The target was a plasmid stabilization system protein, or possibly one domain of it: MVTVAYHPHFEKTIRKISDARVREHVKQQIIKVIENPSTGKPMRYCRKQTREVYIPPFRLSYWYDKRQDTIVFLALYHKDEQ

The starting binder was a nanobody (VHH): QVQLQESGGGSVQAGGSLRLSCVASGSVFSAMTMDWYRQAPGKQRELVAGISNTGSTKYGDFVKGRFTISRDNAKNTVYLQMDSLKPEDTAVYYCAAILFPFRSEDDYYWGHGTQVTVSS

Here is the predicted structure of the unmutated complex.
């Protein structure tokens, strides 16, 4: 059973999305990550255990600890805004 | 995808009890808020009970302590124990789920519903 948490910044970003198609895409990627947390690419220069999936034009970053089976969704951002 | 399947509906005499179950697909269940809604013919769908991913519960005012919602994350199942049933409880009962932090109506996942019929 995976434990899921959300960084407050991530929550705020999700709640600002008014376009239903964009919300659906983001939701499907969140679900995909919850079902298979290893799906995102590991981030080389960031915090350990941080991964990222691409949701054009956005990127979704999350932290995953396999030993604790825990995901923390960190940010949804455009590549140029990092 | 999240798929929800209700069971446990049926016919019962007034004063009786039923236990509804809803099984959800995948490991995403533990992250979802799970709700029961009901809809009688000619009426709007209304919340019966809800349980958050952390176990916090809420109930529609008409429940008045007669129903209890619970969840078993190991079985990906949410339950609605319905006691002291009345004819006005007759409705189709729907399992519904939503992934925090989403909260728009179109962000919900819905089961197909199960009929509950309470005879006087």
């Amino acid at each position: 059973m995976v434990t899921v948490a959300y960084h407050p910044h991530f929550e705020k970003t999700i709640r600002k999305i008014s376009d239903a198609r964009v919300r659906e895409h983001v939701k499907q990627q969140i679900i995909k990550v919850i079902e298979n947390p290893s799906t995102g690419k590991p981030m080389r220069y960031c915090r350990k255990q941080t991964r990222e999936v691409y949701i054009p034009p956005f990127r979704l970053s999350y932290w995953y600890d396999k030993r604790q089976d825990t995901i923390v969704f960190l940010a949804l951002y455009h590549k140029d805004e990092q | 995808q999240v798929q929800l399947q209700e069971s446990g509906g049926g016919s019962v005499q007034a004063g009786g009890s039923l236990r509804l179950s809803c099984v959800a697909s995948g490991s995403v269940f533990s992250a979802m808020t799970m709700d029961w809604y009901r809809q009688a013919p000619g009426k709007q769908r209304e919340l019966v009970a809800g349980i958050s991913n952390t176990g916090s519960t809420k109930y529609g005012d008409f429940v008045k302590g007669r129903f209890t919602i619970s969840r078993d994350n190991a079985k990906n199942t949410v339950y609605l124990q319905m006691d002291s049933l009345k004819p006005e409880d007759t409705a189709v009962y729907y399992c519904a789920a939503i992934l925090f932090p989403f909260r728009s109506e179109d962000d919900y996942y819905w089961g197909h519903g199960t009929q509950v019929t309470v005879s006087s």

Residues are numbered sequentially along each chain, not by an antibody scheme. All structures and changes in binding described here were computed, not measured.

The site combined a hydrophobic, largely helical surface (target Phe10, Ile14, Val26, Ile30, Ile31 and Ile34) with a basic rim (Arg15, Arg23 and Lys27) and the target's N-terminal stretch, Met1 to Tyr6. The binder's CDR3 covered most of it, with Leu99 through Phe102 lying across the nonpolar part and Asp106 and Asp107 paired with the rim. CDR1 reached target Ile31, Ile34 and the N-terminus. The starting design served as the first lead, and each variant was built on the current lead and compared with it.

## Variant 1: positions 99, 102 and 103

Against the target, p.Leu99Val, p.Phe102Asn and p.Arg103Ile made for a worse predicted binder. In the starting design, Leu99 rested on target Ile30, Arg103 lay beside target Arg15, and Phe102 sat among target Ile14, Arg23, Val26, Lys27 and Ile30. The variant could not be placed reliably, so its contacts were unknown. A small polar amide seems a poor substitute for a ring in that greasy pocket, but the three changes could not be separated.

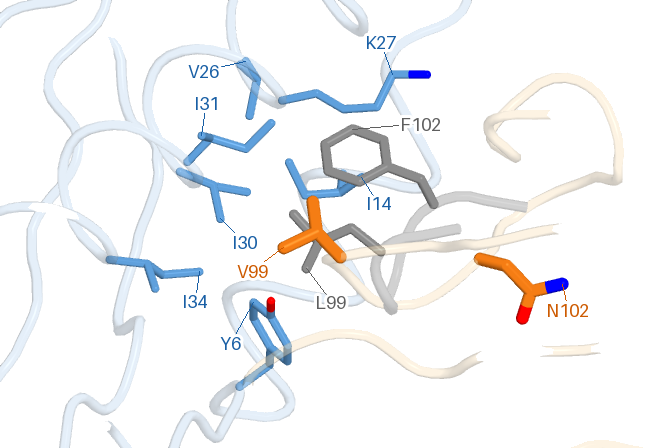
The binder's p.Leu99Val and p.Phe102Asn near target Ile14, Val26 and Ile30, with old side chains in gray, new ones in orange and target residues in blue. Throughout, dashed lines are the polar contacts of just the one model drawn; the description keeps to bonds found in a majority of the models.

## Variant 2: positions 99, 101 and 102

All told, the p.Leu99Tyr, p.Pro101Phe and p.Phe102Val variant was predicted to bind far more weakly. Binder Pro101 had nestled against target Tyr6, Glu11 and Ile14, next to the pocket holding binder Phe102. Again no trustworthy arrangement emerged. Removing proline's backbone restraint while shrinking its neighbour may have spoiled the loop's fit, though the new tyrosine could also have contributed.

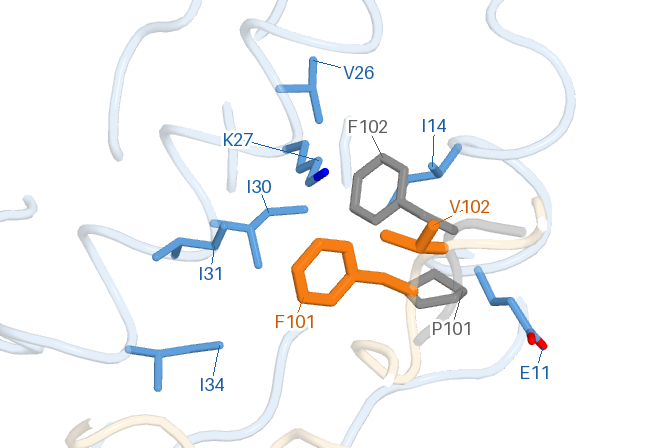
The binder's p.Pro101Phe and p.Phe102Val with target Glu11, Ile14, Val26 and Ile30.

## Variant 3: position 30

My reading of the prediction was that p.Ser30Thr left binding about unchanged. Binder Ser30 had touched target Met1 and hydrogen-bonded to the backbone of target Val2. Threonine kept the first contact and lost the second, while the backbone of binder Pro101 gained a hydrogen bond to target Arg15. The starting design remained the lead.

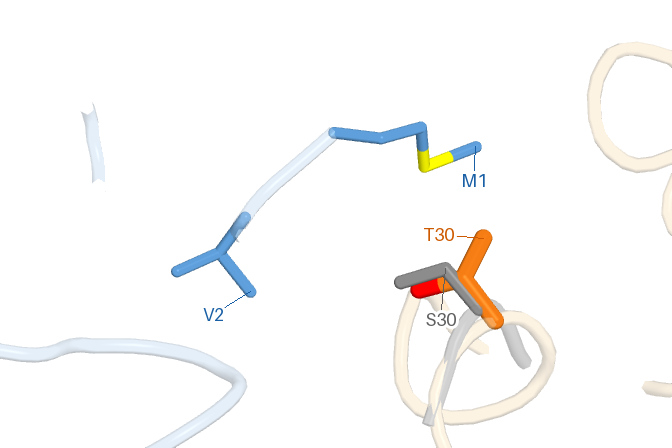
The binder's p.Ser30Thr beside target Met1 and Val2.

## Variant 4: position 27

With p.Ser27Phe, the modelled binder performed much like the current lead. Binder Ser27 only grazed target Ile34 and Glu35, and the phenylalanine found no lasting partner, while binder Val28 lost touch with target Ile31. An added ring presumably offers little where it has nothing to lie against, and this one was not kept.

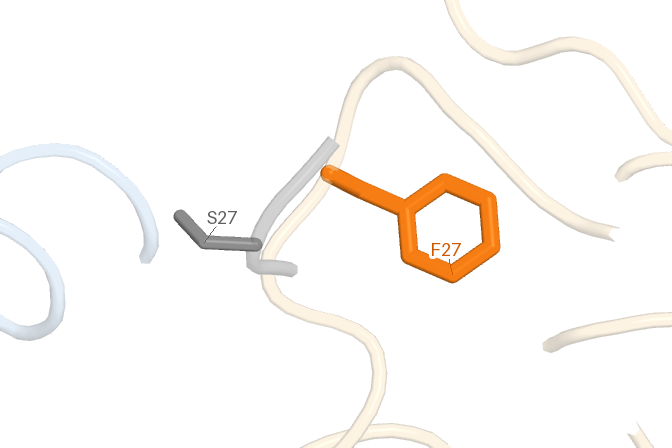
The binder's p.Ser27Phe, with the old binder laid onto the new pose and no target residue near enough to be drawn.

## Variant 5: position 99

The next change was p.Leu99Phe, and the binder's predicted hold on the target became tighter. Leucine had reached only target Ile30, whereas phenylalanine spread across target Lys27, Ile30 and Ile31. The broad ring probably covered more of this helix face, where lysine's aliphatic stem extends the nonpolar surface. Elsewhere, binder Pro101 picked up target Phe10, and binder Asn53 and Ser104 formed hydrogen bonds to the target's Val4 backbone and Arg23, respectively. This variant became the current lead.

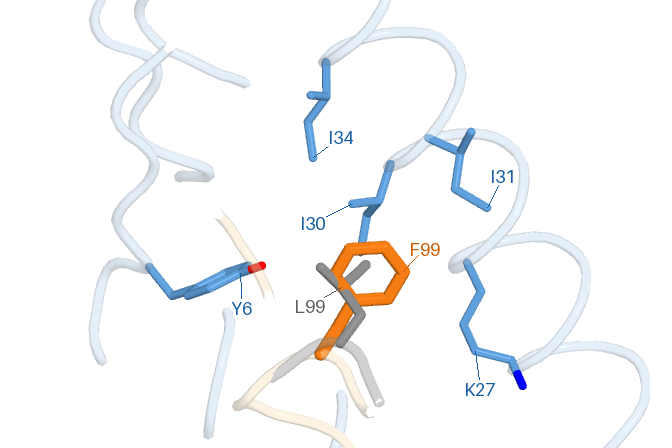
The binder's p.Leu99Phe among target Lys27, Ile30, Ile31 and Ile34.

## Variant 6: position 30

Once p.Ser30Thr was made on this new background, the predicted interaction was essentially preserved. This time the threonine retained both the contact with target Met1 and the hydrogen bond to the target's Val2 backbone. Since the outcome was similar with or without that bond, it probably mattered little. Serine stayed.

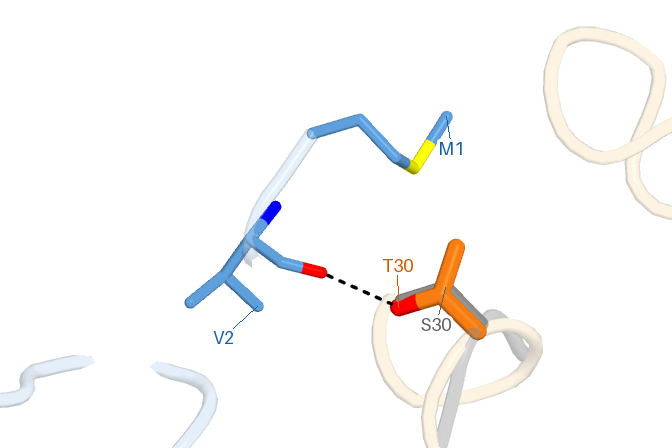
The binder's p.Ser30Thr next to target Met1 and Val2.

## Variant 7: positions 99, 101 and 103

Together, p.Phe99Ile, p.Pro101Phe and p.Arg103Asp made for a far worse binder in the prediction. Binder Ile99 left the target's Lys27, Ile30 and Ile31 for Tyr6. Binder Phe101 kept the proline's partners and added target Arg15 and Ile30, while binder Asp103 merely brushed Arg15, forming no salt bridge. Binder Phe102 lost target Val26, and binder Ser104 and Asp106 both let go of target Arg23. The wider reach at 101 may have come at the cost of unseating the rest of the loop.

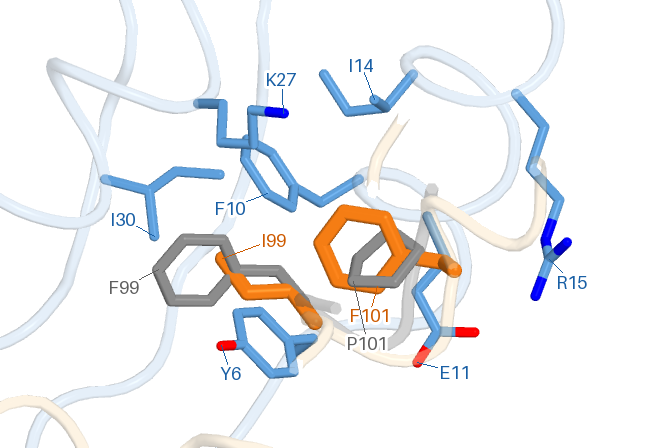
The binder's p.Pro101Phe and p.Phe99Ile with target Tyr6, Phe10, Ile14 and Ile30.

## Variant 8: positions 99, 107 and 109

Overall, the p.Phe99Asp, p.Asp107Arg and p.Tyr109Pro variant was expected to bind far more weakly. Binder Asp99 kept target Lys27 but lost Ile30 and Ile31. Binder Asp107 had formed salt bridges with target Arg23 and Lys27; arginine there made no stable contact, nor did proline in place of the lightly engaged Tyr109. Several CDR1 contacts went too, and new hydrogen bonds from binder Phe100 and Arg103 did not compensate. A carboxylate against isoleucines and a positive charge facing the basic rim were both plausible liabilities.

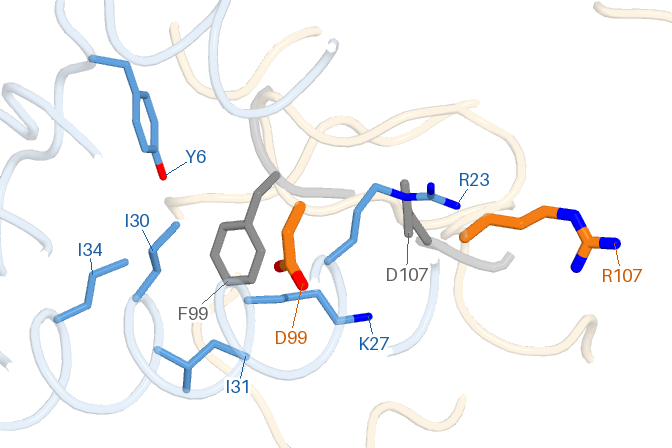
The binder's p.Phe99Asp and p.Asp107Arg with target Arg23, Lys27, Ile30 and Ile31.

## Variant 9: position 107

I read the prediction for p.Asp107Glu as weakened binding. Binder Asp107 had lain against target Arg23, formed salt bridges with it and Lys27, and hydrogen-bonded to Lys27 through its own backbone. Glutamate held none of these, and binder Ser104 and Asp106 also lost Arg23. The charge was the same, so the extra methylene probably upset the geometry of this polar network.

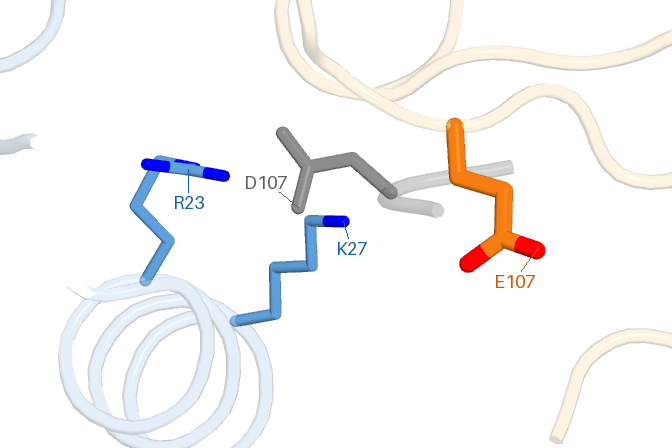
The binder's p.Asp107Glu facing target Arg23 and Lys27.

## Variant 10: positions 27, 101 and 103

Carrying p.Ser27Gly, p.Pro101Phe and p.Arg103Tyr, the modelled binder fell far short of the current lead. Binder Ser27 had been peripheral, Pro101 had fitted against target Tyr6, Phe10, Glu11 and Ile14, and Arg103 had flanked target Arg15. The complex was too uncertain to show what replaced these contacts. Every variant with Phe101 fared badly, which casts suspicion on it, but it was never tried alone.

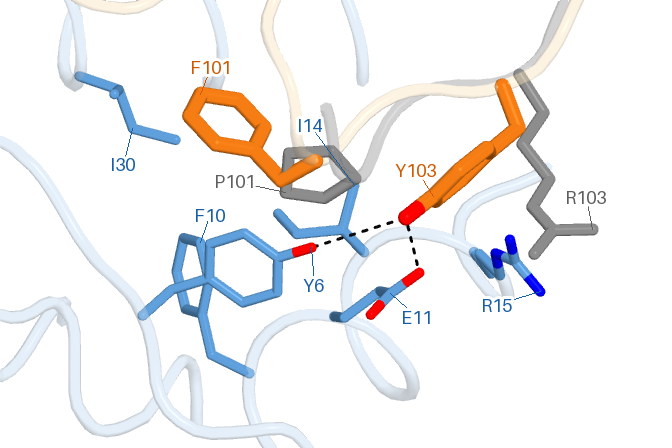
The binder's p.Pro101Phe and p.Arg103Tyr near target Tyr6, Phe10, Ile14 and Arg15.

## Variant 11: positions 53, 100 and 103

Here the changes were p.Asn53Asp, p.Phe100Ser and p.Arg103Gln, and the predicted hold on the target tightened. Binder Asp53 gave up the asparagine's hydrogen bond to the target's Val4 backbone, and binder Ser100 only skimmed target Tyr6 and Glu11, where the ring had rested. Binder Gln103 still lay against target Arg15, now without a like charge. The binder's Ser30 hydrogen bond and Phe99's contact with target Lys27 also disappeared.

With contacts mostly lost, relief of charge repulsion is an attractive explanation, but no variant isolated it. All three changes were carried into the new lead.

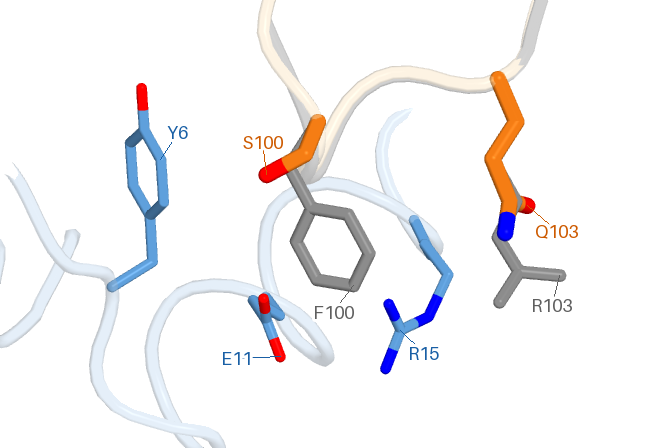
The binder's p.Phe100Ser and p.Arg103Gln with target Tyr6, Glu11 and Arg15.

## Variant 12: position 27

After p.Ser27Glu, the computed interaction stayed about as it was in the current lead. Like the serine, the glutamate made only glancing contact with target Ile34 and Glu35. This edge position seemed as indifferent to charge as it had been to bulk, and the change was dropped.

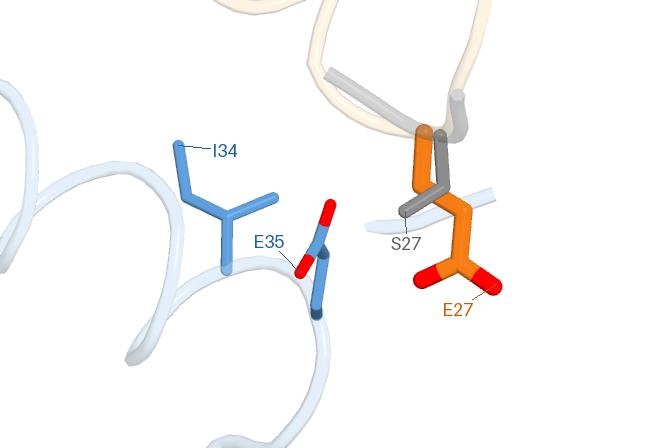
The binder's p.Ser27Glu near target Ile34 and Glu35.

## Variant 13: position 104

Against the target, p.Ser104Glu gave a binder predicted to be much the same. Serine had hydrogen-bonded to target Arg23; glutamate leaned against that arginine without forming a salt bridge. Binder Asp106 and Asp107 already paired with it, so another acid may have had little to add. The lead kept its serine.

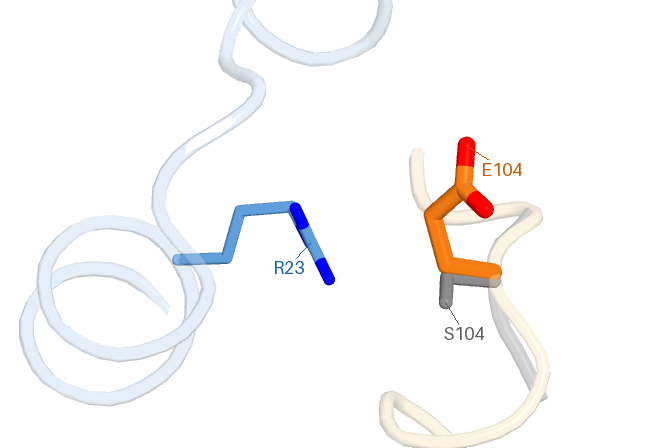
The binder's p.Ser104Glu beside target Arg23.

## Variant 14: position 107

On balance, the p.Asp107Glu variant of this later lead was predicted to bind more weakly. Glutamate kept a salt bridge to target Arg23 but lost the close fit against it and the backbone hydrogen bond to target Lys27, and binder Asp106 again lost its salt bridge. Gains at binder Ser30, Ala31 and Phe99 did not make up the difference. On both backgrounds, the shorter acid appeared to fit the rim better.

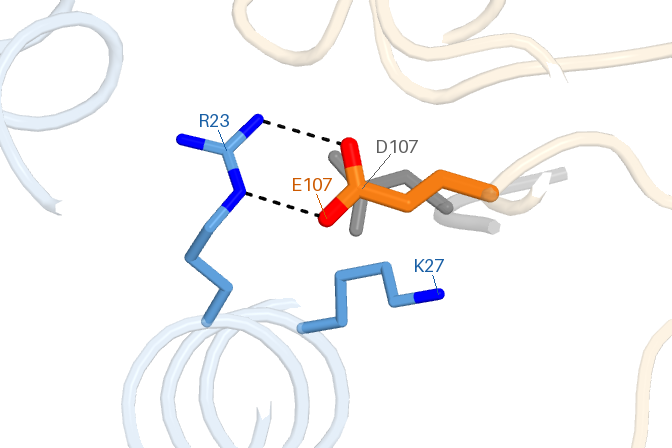
The binder's p.Asp107Glu with target Arg23 and Lys27.

## Variant 15: positions 31, 99 and 103

Going by the prediction, p.Ala31Ile, p.Phe99Leu and p.Gln103Glu weakened binding. Binder Ile31 added target Ile34 to alanine's contact with Val4, and binder Glu103 gained a salt bridge to target Arg15. However, binder Leu99 held only target Ile31, losing Ile30; binder Pro101 lost target Phe10 and Glu11; and the framework's Asn73 left target Met1. The earlier single change at 99 makes the return to leucine a likely contributor, and the new salt bridge did not rescue the combination.

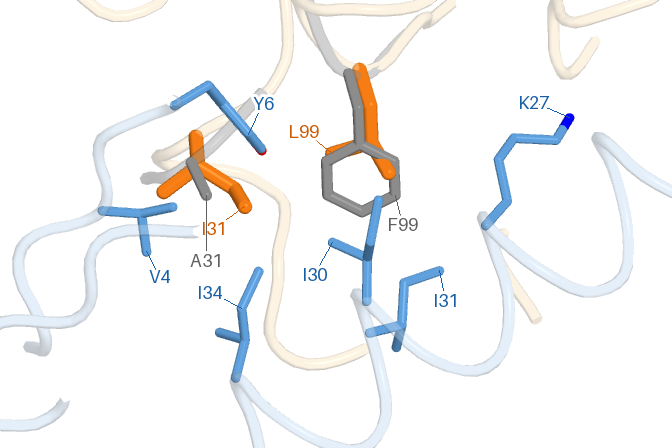
The binder's p.Phe99Leu and p.Ala31Ile among target Val4, Ile30, Ile31 and Ile34.

## Variant 16: position 102

With p.Phe102Tyr alone, the modelled binder performed far below the current lead. Phenylalanine had been enclosed by target Ile14, Val26 and Ile30 and by Arg23 and Lys27, and the tyrosine variant gave no dependable binding geometry. I infer a snug, nonpolar pocket with neither room nor a partner for a hydroxyl. That would also fit the poor results of the combinations containing asparagine or valine here.

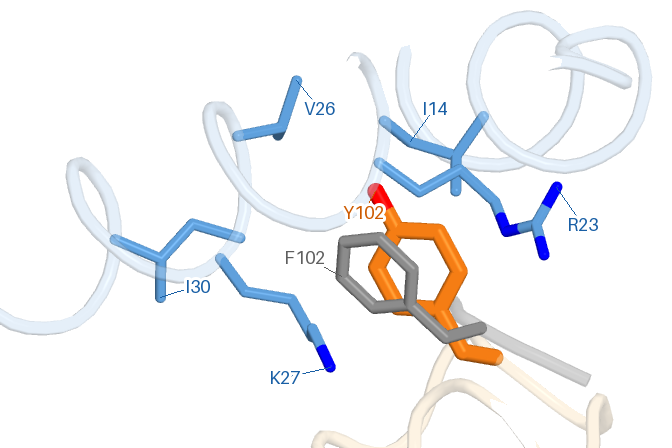
The binder's p.Phe102Tyr laid onto the earlier design's pose, among target Ile14, Arg23, Val26, Lys27 and Ile30.

## Variant 17: positions 52, 99 and 100

The changes were p.Ser52Thr, p.Phe99Leu and p.Ser100Phe, and the predicted hold became far looser. Binder position 52 stayed clear of the target with either residue. Binder Phe100 regained target Tyr6 and Glu11, and binder Ala31 reached target Ile34, but Leu99 again lost target Ile30. Binder Pro101 slipped from target Phe10 and Glu11, and binder Asp106 from target Arg23. Pro101 had touched Phe10 in the leads carrying Phe99, so the ring at 99 may help seat the loop, although the size of this drop cannot be pinned on one change.

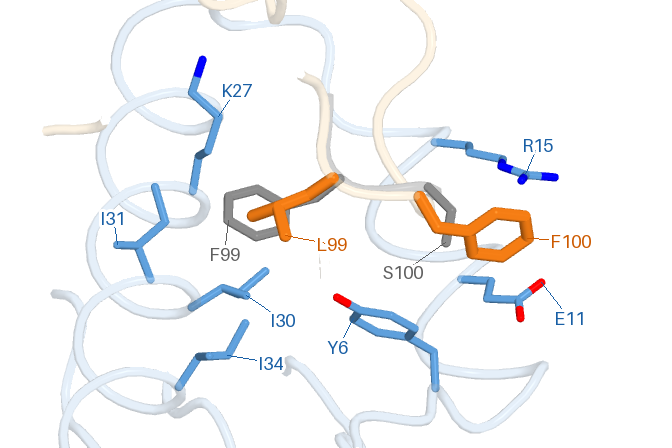
The binder's p.Phe99Leu and p.Ser100Phe with target Tyr6, Glu11, Ile30 and Ile31.

## Variant 18: position 109

Once p.Tyr109Phe was made, the predicted interaction was about the same as in the current lead. Either ring lay against target Lys27, and binder Phe99 additionally reached target Ile34. The hydroxyl seemed dispensable here, but removing it brought no clear gain, so tyrosine stayed.

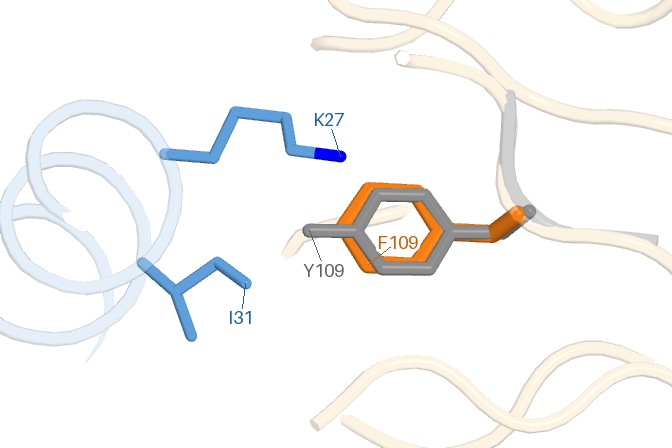
The binder's p.Tyr109Phe near target Lys27 and Ile31.

## What the target wants

The best design was variant 11, carrying p.Asn53Asp, p.Leu99Phe, p.Phe100Ser and p.Arg103Gln: QVQLQESGGGSVQAGGSLRLSCVASGSVFSAMTMDWYRQAPGKQRELVAGISDTGSTKYGDFVKGRFTISRDNAKNTVYLQMDSLKPEDTAVYYCAAIFSPFQSEDDYYWGHGTQVTVSS

It was predicted to bind far better than the starting design, with moderate confidence in the modelled interface.

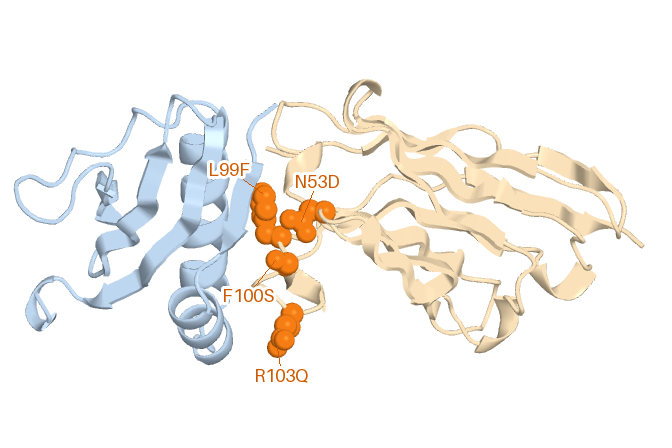
The whole final complex, with the target in pale blue, the binder in pale orange and the side chains that differ from the start as orange spheres.

The predictions favor a hydrophobic CDR3 core: Phe102 in the pocket lined by target Ile14, Val26 and Ile30, and phenylalanine over leucine at 99, against target Ile30 and Ile31. They also support keeping binder Pro101 against target Tyr6, Phe10 and Ile14, though it was only replaced in combinations. At the rim they favor the short acid Asp107, working alongside Asp106 at target Arg23. Neutral Gln103 beside target Arg15, a small Ser100 and Asp53 were favored as a set, with their separate contributions unknown.

Binder positions 27, 30, 104 and 109 tolerated the single changes tried but gained nothing clear. The predictions argue most directly against adding a hydroxyl at 102 or lengthening the acid at 107, and more tentatively against a bulky 101, a smaller or charged 99, or a positive charge facing the target's basic rim.